User: The target is a putative pre-16S rRNA nuclease from Candidatus Magasanikbacteria, possibly just one domain of it, and the design is a 70-residue minibinder.

Target sequence: MYPILGIDYGTARIGCAIADAATHIPLPHATIQVKTKEDAFARIVRMVSDERIATVVVGLPLGQEGKETPMSAKAHAFGEELKQKINANVVFEDERYTSRMGKEASNPKEQRTKGNADQRAAMFIVERFIGRL

Starting binder: MRVLVVFLTDRGPDLFDVERPPSSLTADRMRVRYRGRDITVTPTRRVRAPDGRYVFVFRAPDAEIDELLA

Computed backbone of the complex, before any changes:
């Protein structure tokens, strides 16, 4: 079921991370700036093909007690529509209780935070999915 | 040389691009600035990313992280 593409869906930006078949470690892959819904879909479909993705994991930012939120509903609709456009398996991962990254101190040249927040959220989504396998 | 350091914890992933001397690639422990603290960690895995970069993976539950940050 590798490679696995993780999706942190948002209306303005979509974070992407991939766990490849060799390492199984999720790493940042891309952030998509959403210009139109159609463009965002086209970019994801192309990514799935180019990277030979076997499984796409879409995060669901559910509310307390697993209650659907407006954003989780949009993420779910996105994933369901994606199923119709690609030949990879599409699954969903509950994003409740995700921790925030702590405050990052000034970054010296010898160590830099890598991956923006959207990409790191996508990494987390993949890691949680892998941890349930 | 530049390497990647990945923390995979219950609090979520953190990824760093870190400058290291080549001799440190085989060291058992590494010093990393994490969440405002300098900590010494032992990677649970050492792997090569698809682009050839070395990746040092530290996977730990929250309790272990809290102890390191204490």
């Amino acid at each position: 079921m590798y490679p696995i593409l993780g999706i942190d869906y948002g209306t303005a930006r979509i974070g992407c991370a991939i766990a490849d078949a060799a390492t199984h470690i999720p790493l940042p892959h891309a952030t998509i700036q959403v210009k139109t819904k159609e463009d965002a879909f086209a970019r994801i479909v192309r990514m799935v093909s180019d990277e030979r993705i076997a499984t796409v994991v879409v995060g669901l930012p559910l509310g307390q007690e697993g209650k659907e939120t407006p954003m989780s509903a949009k993420a779910h609709a996105f994933g369901e529509e994606l199923k119709q456009k690609i030949n990879a398996n599409v699954v969903f991962e509950d994003e409740r209780y995700t921790s925030r990254m702590g405050k990052e101190a000034s970054n010296p040249k010898e160590q830099r935070t890598k991956g923006n927040a959207d990409q790191r959220a996508a990494m987390f989504i993949v890691e949680r999915f892998i941890g349930r396998l | 040389m530049r390497v990647l350091v990945v923390f995979l914890t219950d609090r979520g992933p953190d990824l760093f691009d870190v400058e290291r001397p080549p001799s440190s690639l085989t060291a058992d422990r590494m010093r990393v600035r994490y969440r405002g603290r300098d900590i010494t960690v032992t990677p649970t895995r050492r792997v090569r990313a698809p682009d050839g970069r070395y990746v040092f993976v530290f996977r730990a539950p929250d309790a272990e992280i809290d102890e390191l940050l204490a």

What is the site like?

Expert: It includes the target's loop and strand from Asp20 to Pro28, a loop from Glu110 to Gly115, and a helix bearing Met123, Phe124 and Glu127. All structures here are computed, as are the outcomes drawn from them, and nothing is measured.

User: The first candidate is p.Leu8Arg/p.Leu15Glu. Binder Leu8 packs on target Glu127, while Leu15 touches target Pro28, Lys114 and Met123 and shares a backbone hydrogen bond with Lys114. Do these edits reduce the predicted affinity?

Expert: Yes, they reduce it, and no reliable pose emerges. Burying charges where leucines sat is probably costly, though either edit could be responsible. The start remains the running best.

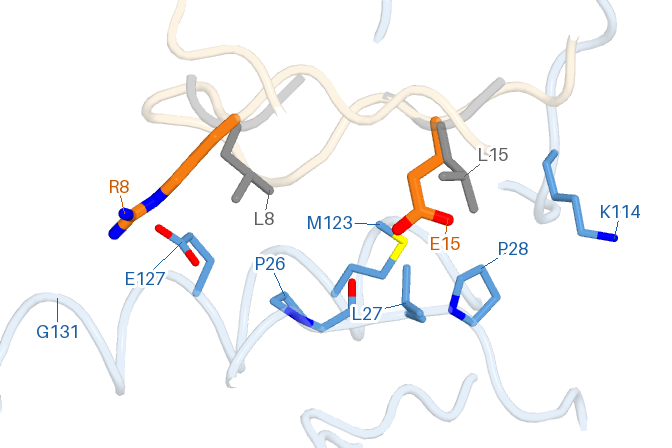
Edits p.Leu8Arg/p.Leu15Glu overlaid on the earlier pose, with old side chains gray, new ones orange, and target residues including Pro28, Lys114, Met123 and Glu127 blue. These views use one predicted model apiece and draw its polar contacts as dashes; a bond that most other predictions lack is treated as absent in the text.

User: Binder Leu4 touches target Lys114, Pro13 touches Met123 and Phe124, and Asp17 touches Lys114 and pairs backbones with Arg112. With p.Leu4Trp/p.Pro13Ile/p.Asp17Glu, would the complex be more or less stable?

Expert: More stable, as modelled, so all three carry forward. Trp4 additionally reaches target Leu27 and Pro28, Ile13 reaches Glu127, and Glu17 adds a salt bridge to Arg112. Broader packing and charge pairing may both help, but their shares are unclear.

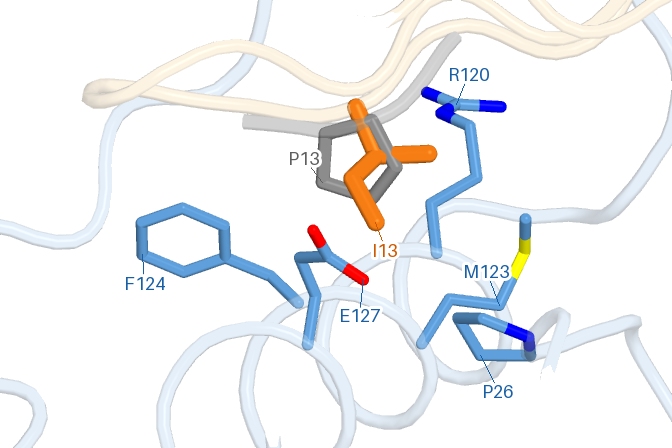
Edit p.Pro13Ile beside target Met123, Phe124 and Glu127.

User: Binder Leu8 rests against target Glu127. Rate p.Leu8Phe as a modification to binding.

Expert: Beneficial, the prediction suggests, and it joins the running best. Phe8 keeps Glu127 and extends to target Ile25 and Pro26. The larger ring seems to cover nonpolar surface that leucine leaves open.

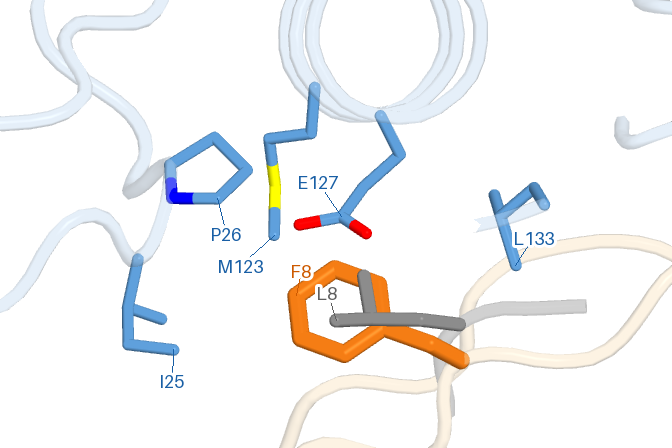
Edit p.Leu8Phe among target Ile25, Pro26, Met123 and Glu127.

User: Binder Arg45 hydrogen-bonds to target Thr23's backbone and packs on Ile25. Arg59 forms a salt bridge with target Glu127, and both arginines lie near target Arg132. Would ordering p.Arg45His/p.Arg59Lys give me a better binder?

Expert: No, a worse one is predicted, so both arginines stay. Lys59 preserves the salt bridge, but His45 loses the hydrogen bond and only grazes Ile25. Histidine may be too short, although this pair does not isolate it.

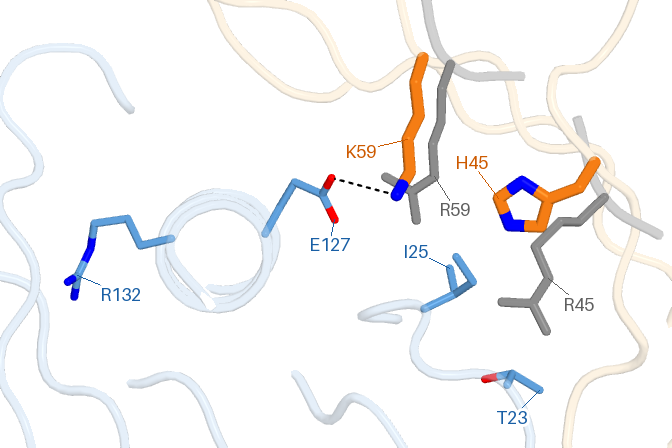
Edits p.Arg45His/p.Arg59Lys near target Thr23, Ile25, Glu127 and Arg132.

User: Binder Trp4 lies on target Pro28 and Lys114, and Pro50 on target Asp20. Does p.Trp4Ser/p.Pro50Ala reduce affinity?

Expert: Yes, predicted affinity falls sharply, with no dependable pose, and neither edit is kept. Serine cannot replace tryptophan's broad surface, and alanine may loosen the binder's loop. Either could contribute.

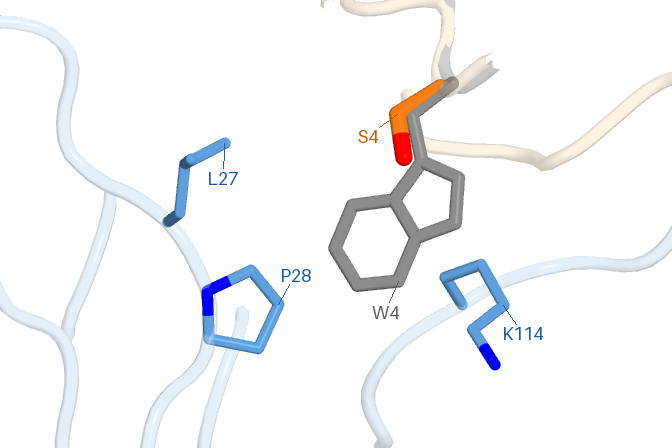
Edit p.Trp4Ser beside target Leu27, Pro28 and Lys114.

User: Binder Phe16 contacts target Gln111, and Val47 contacts Thr23. Would p.Phe16Leu/p.Val47Ile make the complex more or less stable?

Expert: Much less stable in the model, so the running best stands. Ile47 adds target Ile25, but Leu16 only brushes the stretch from Gln111 to Lys114, and binder Pro50 leaves target Asp20. Losing the ring or adding bulk at position 47 might shift the fit.

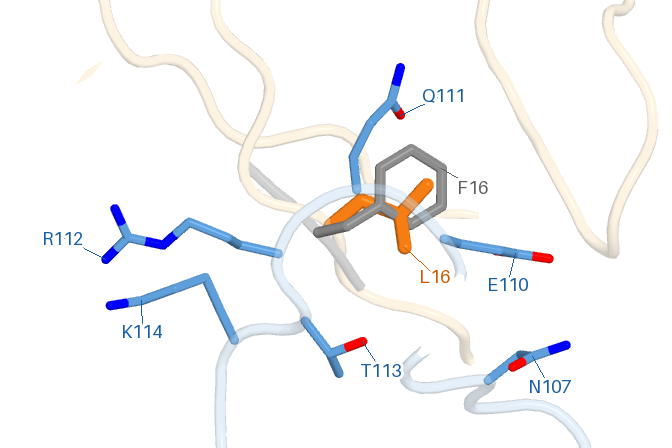
Edit p.Phe16Leu along the target loop, including Gln111, Arg112, Thr113 and Lys114.

User: Binder Phe8 covers target Ile25, Pro26 and Glu127, Leu15 sits against Pro28, Lys114 and Met123, and Pro61 has no consistent contact. How do you rate p.Phe8Leu/p.Leu15Ala/p.Pro61Ser?

Expert: Very harmful, by the prediction, and all three are dropped. No trustworthy pose forms. Leucine at position 8 is compatible with a pose in the starting design, so shrinking Leu15 is a suspect, though not an isolated one.

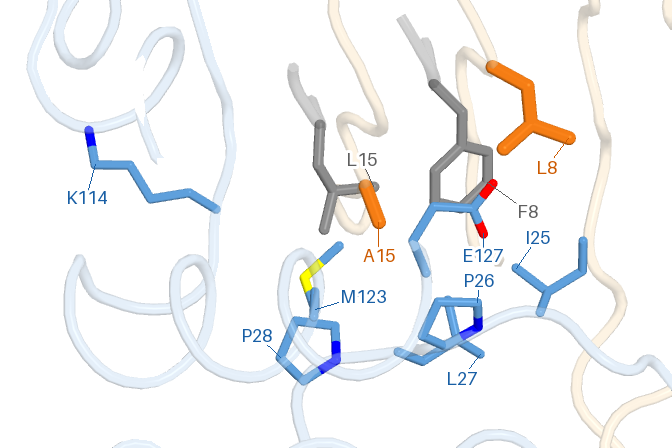
Edits p.Phe8Leu/p.Leu15Ala with target Ile25, Pro26, Pro28, Lys114 and Met123.

User: Binder Ile13 packs on target Met123 and Phe124. Would ordering p.Ile13Val get me a better binder?

Expert: Yes, a better binder is expected, and this becomes the running best. Val13 holds the same partners, while binder Arg45 and Arg59 no longer sit near the similarly charged target Arg132. The smaller side chain may let the binder settle more comfortably.

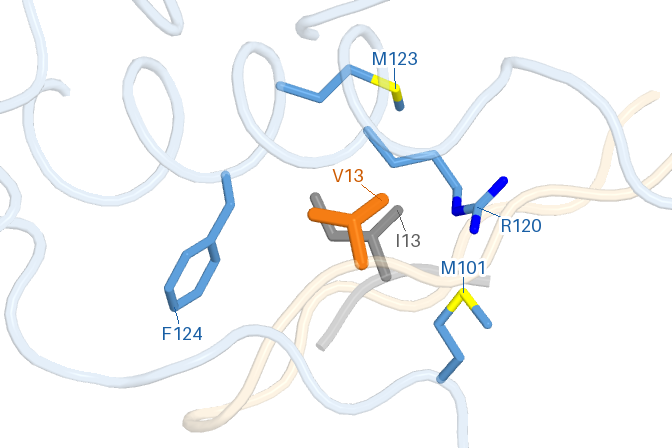
Edit p.Ile13Val near target Arg120, Met123 and Phe124.

User: Binder Trp4 now touches target Leu27, Pro28 and Lys114, and Glu19 pairs backbones with target Glu110. Does p.Trp4Tyr/p.Glu19Lys lower affinity?

Expert: Yes, computed affinity drops, so neither stays. Tyr4 retains only Lys114. Lys19 keeps the backbone bond and packs on target Lys109 and Glu110, but brings positive charge near Arg112. Reduced coverage and repulsion are both plausible causes.

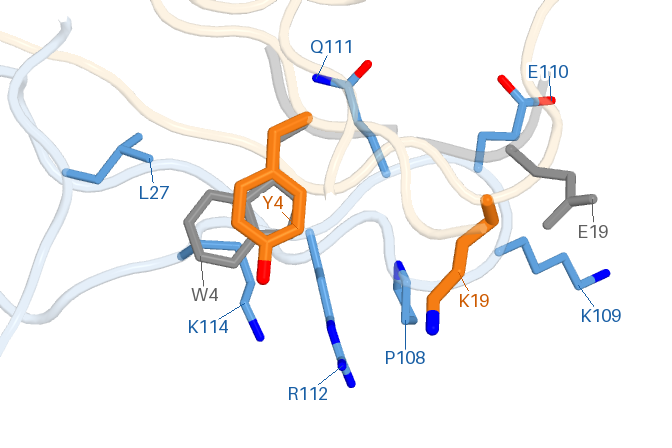
Edits p.Trp4Tyr/p.Glu19Lys with target Leu27, Glu110, Arg112 and Lys114.

User: Binder Val18 touches target Gln111, and Pro50 touches Asp20. Is the complex more or less stable with p.Val18Ala/p.Pro50Leu?

Expert: Less stable, as predicted, leaving the running best unchanged. Leu50 still meets Asp20, but Ala18 has no lasting contact, and binder Glu19 loses its backbone bond to target Glu110. The end of that binder strand may be less well anchored.

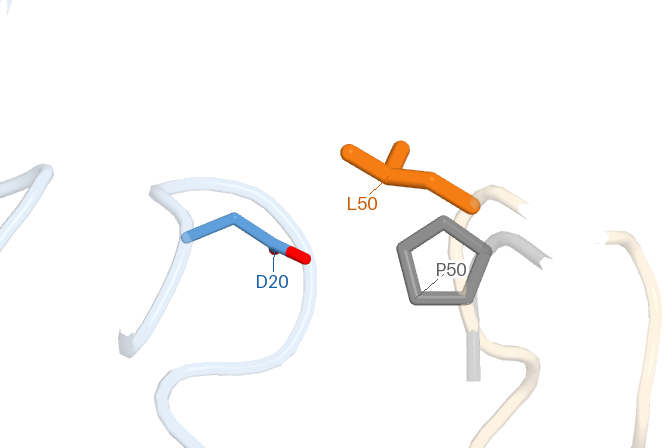
Edit p.Pro50Leu beside target Asp20.

User: Binder Leu15 nestles among target Pro28, Lys114 and Met123. Rate p.Leu15Met.

Expert: Most likely harmful to predicted binding, so leucine stays. Met15 keeps the backbone bond to Lys114 but trades Met123 for target Leu27, while binder Trp4 loses target Pro28. The longer side chain may intrude on its neighbour's space.

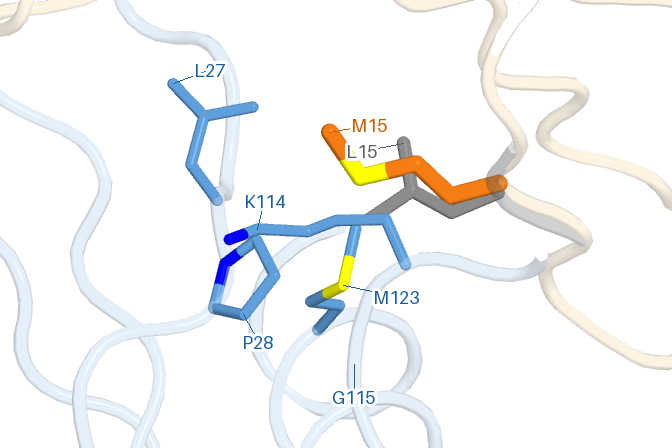
Edit p.Leu15Met among target Leu27, Pro28, Lys114 and Met123.

User: Binder Arg11 skims target Thr98, Ser99 and Phe124, and Val13 packs on Met123 and Phe124. Would ordering p.Arg11Ser/p.Val13Ala give me something better?

Expert: No, the prediction is for a roughly equivalent binder, and the edits are not adopted. Ser11 hydrogen-bonds to target Arg100, and Ala13 keeps both partners. Position 13 seems to need little bulk, unless the new bond masks a loss.

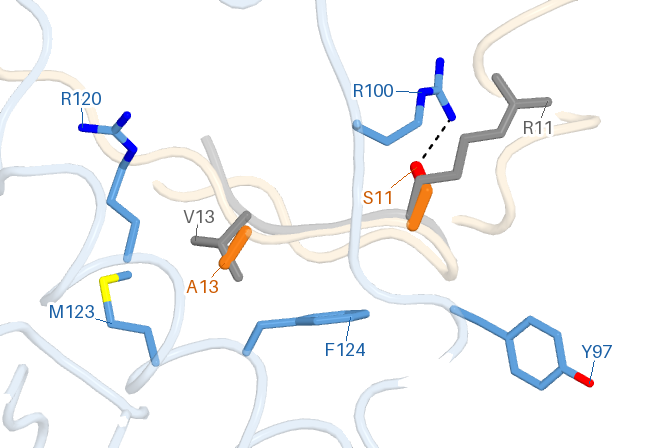
Edits p.Arg11Ser/p.Val13Ala near target Arg100, Met123 and Phe124.

User: Binder Arg20 and Ala60 make no steady contact with the target. Does p.Arg20Gln/p.Ala60Lys reduce affinity?

Expert: No, it raises the predicted affinity, and both edits carry forward. Neither new residue engages the target. Binder Glu17 gains a salt bridge to target Lys114, while binder Glu19 loses its backbone bond to Glu110, so any benefit appears indirect.

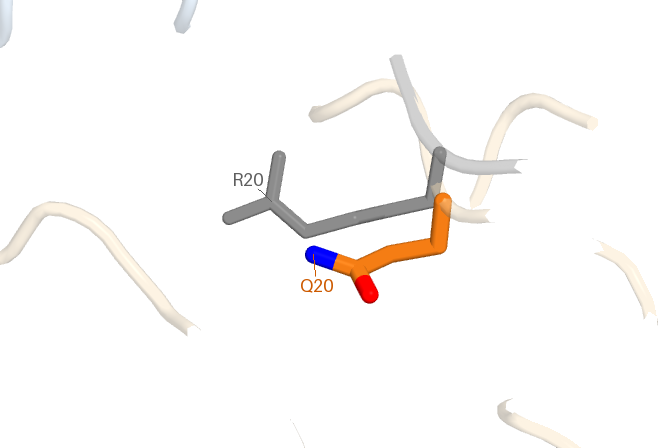
Edit p.Arg20Gln, with no target residue near enough to draw.

User: Binder Thr44 and Pro61 also lack regular target contacts. Would p.Thr44Asp/p.Pro61Thr leave the complex more or less stable?

Expert: More stable, according to the model, making this the running best. Both positions still lack steady contact, and binder Phe16 loses its packing on target Asn107. The contacts do not explain the gain.

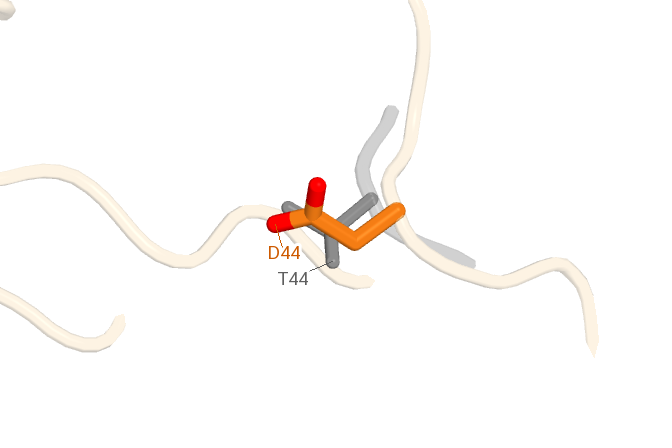
Edit p.Thr44Asp, with no target residue within drawing range.

User: Binder Asp14 has no persistent partner on the target. How does p.Asp14Lys rate?

Expert: Harmful, the prediction indicates, so aspartate stays. Lys14 packs on target Glu104, and binder Phe16, Val18 and Arg33 pick up target Gln111, yet the candidate fares worse. Extra positive charge may be unwelcome near this lysine- and arginine-rich region, but the contacts do not settle it.

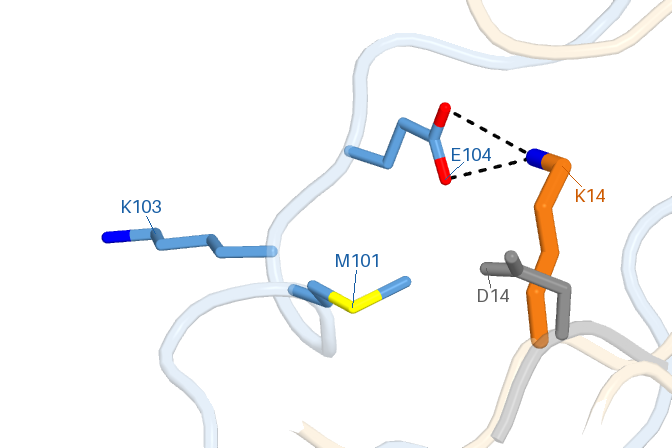
Edit p.Asp14Lys near target Met101, Lys103 and Glu104.

User: Binder Trp4 packs on target Pro28 and Lys114, and Phe8 on Ile25, Pro26, Met123 and Glu127. Would ordering p.Trp4Phe/p.Phe8Asn give me a better binder?

Expert: No, a far worse one is predicted, without a convincing pose, and both edits are discarded. Small, polar asparagine probably suits Phe8's largely nonpolar patch poorly, though the smaller ring at position 4 may also matter.

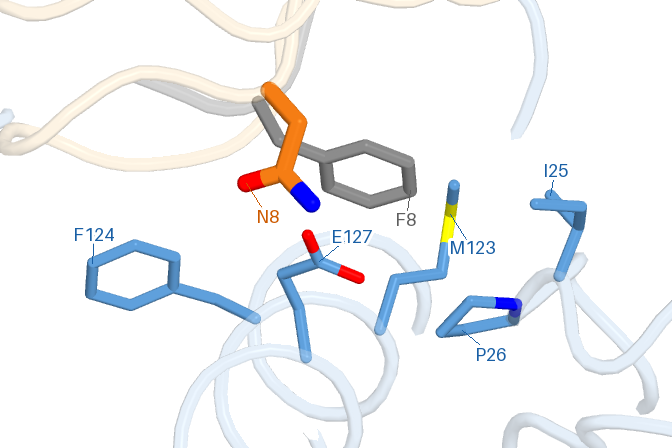
Edit p.Phe8Asn overlaid on the earlier pose, with target Ile25, Pro26, Met123 and Glu127.

User: Binder Leu15 still contacts target Pro28, Lys114 and Met123. Does p.Leu15Phe reduce affinity?

Expert: Yes, modelled affinity falls steeply, so leucine is retained. Phe15 keeps those partners and adds target Leu27, but binder Trp4 loses target Pro28, and binder Glu17 loses its packing and salt bridge with Lys114. As with methionine, the replacement seems to crowd its neighbours.

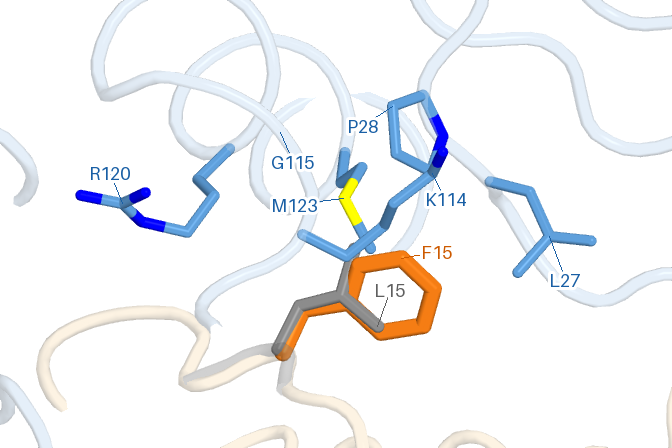
Edit p.Leu15Phe among target Leu27, Pro28, Lys114 and Met123.

User: Which design comes out best overall, and what does this target want?

Expert: The best carries p.Leu4Trp/p.Leu8Phe/p.Pro13Val/p.Asp17Glu/p.Arg20Gln/p.Thr44Asp/p.Ala60Lys/p.Pro61Thr relative to the start. It is predicted to bind far better, with a confidently modelled interface.

Final binder: MRVWVVFFTDRGVDLFEVEQPPSSLTADRMRVRYRGRDITVTPDRRVRAPDGRYVFVFRKTDAEIDELLA

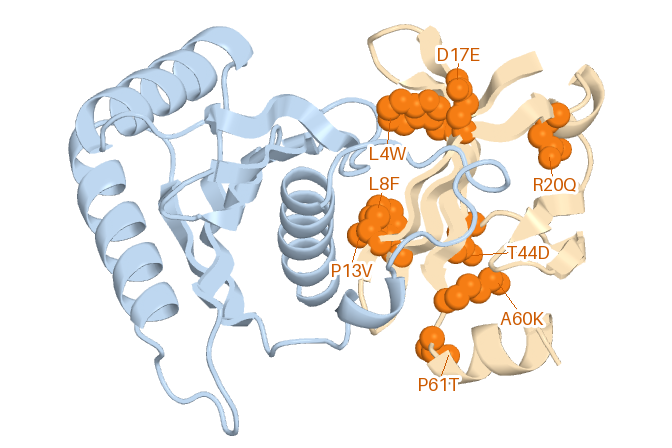
The whole final complex, with the target pale blue, the binder pale orange, and side chains that differ from the start as orange spheres.

The predictions favor a nonpolar centre with well-matched sizes. On the binder, that means broad Trp4 over target Pro28 and Lys114, aromatic Phe8 over Ile25 and Pro26, compact Val13 against Met123 and Phe124, and Leu15 among Pro28, Lys114 and Met123. The backbones of binder Leu15 and Glu17 pair with target Lys114 and Arg112, and acidic Glu17 complements that positive loop.

Around this centre, they favor keeping binder Arg45 for target Thr23's backbone, a positive residue at position 59 for Glu127, and Val47, Val55 and Val57 against target Ile25 and Leu27.

They disfavor methionine or phenylalanine at binder position 15 and lysine at 14. Edits tested only in combination also argue against smaller residues at 4, 15 and 16, and polar or charged ones at 8 and 15. An added contact is no guarantee of stronger predicted binding, especially when neighbouring residues lose theirs.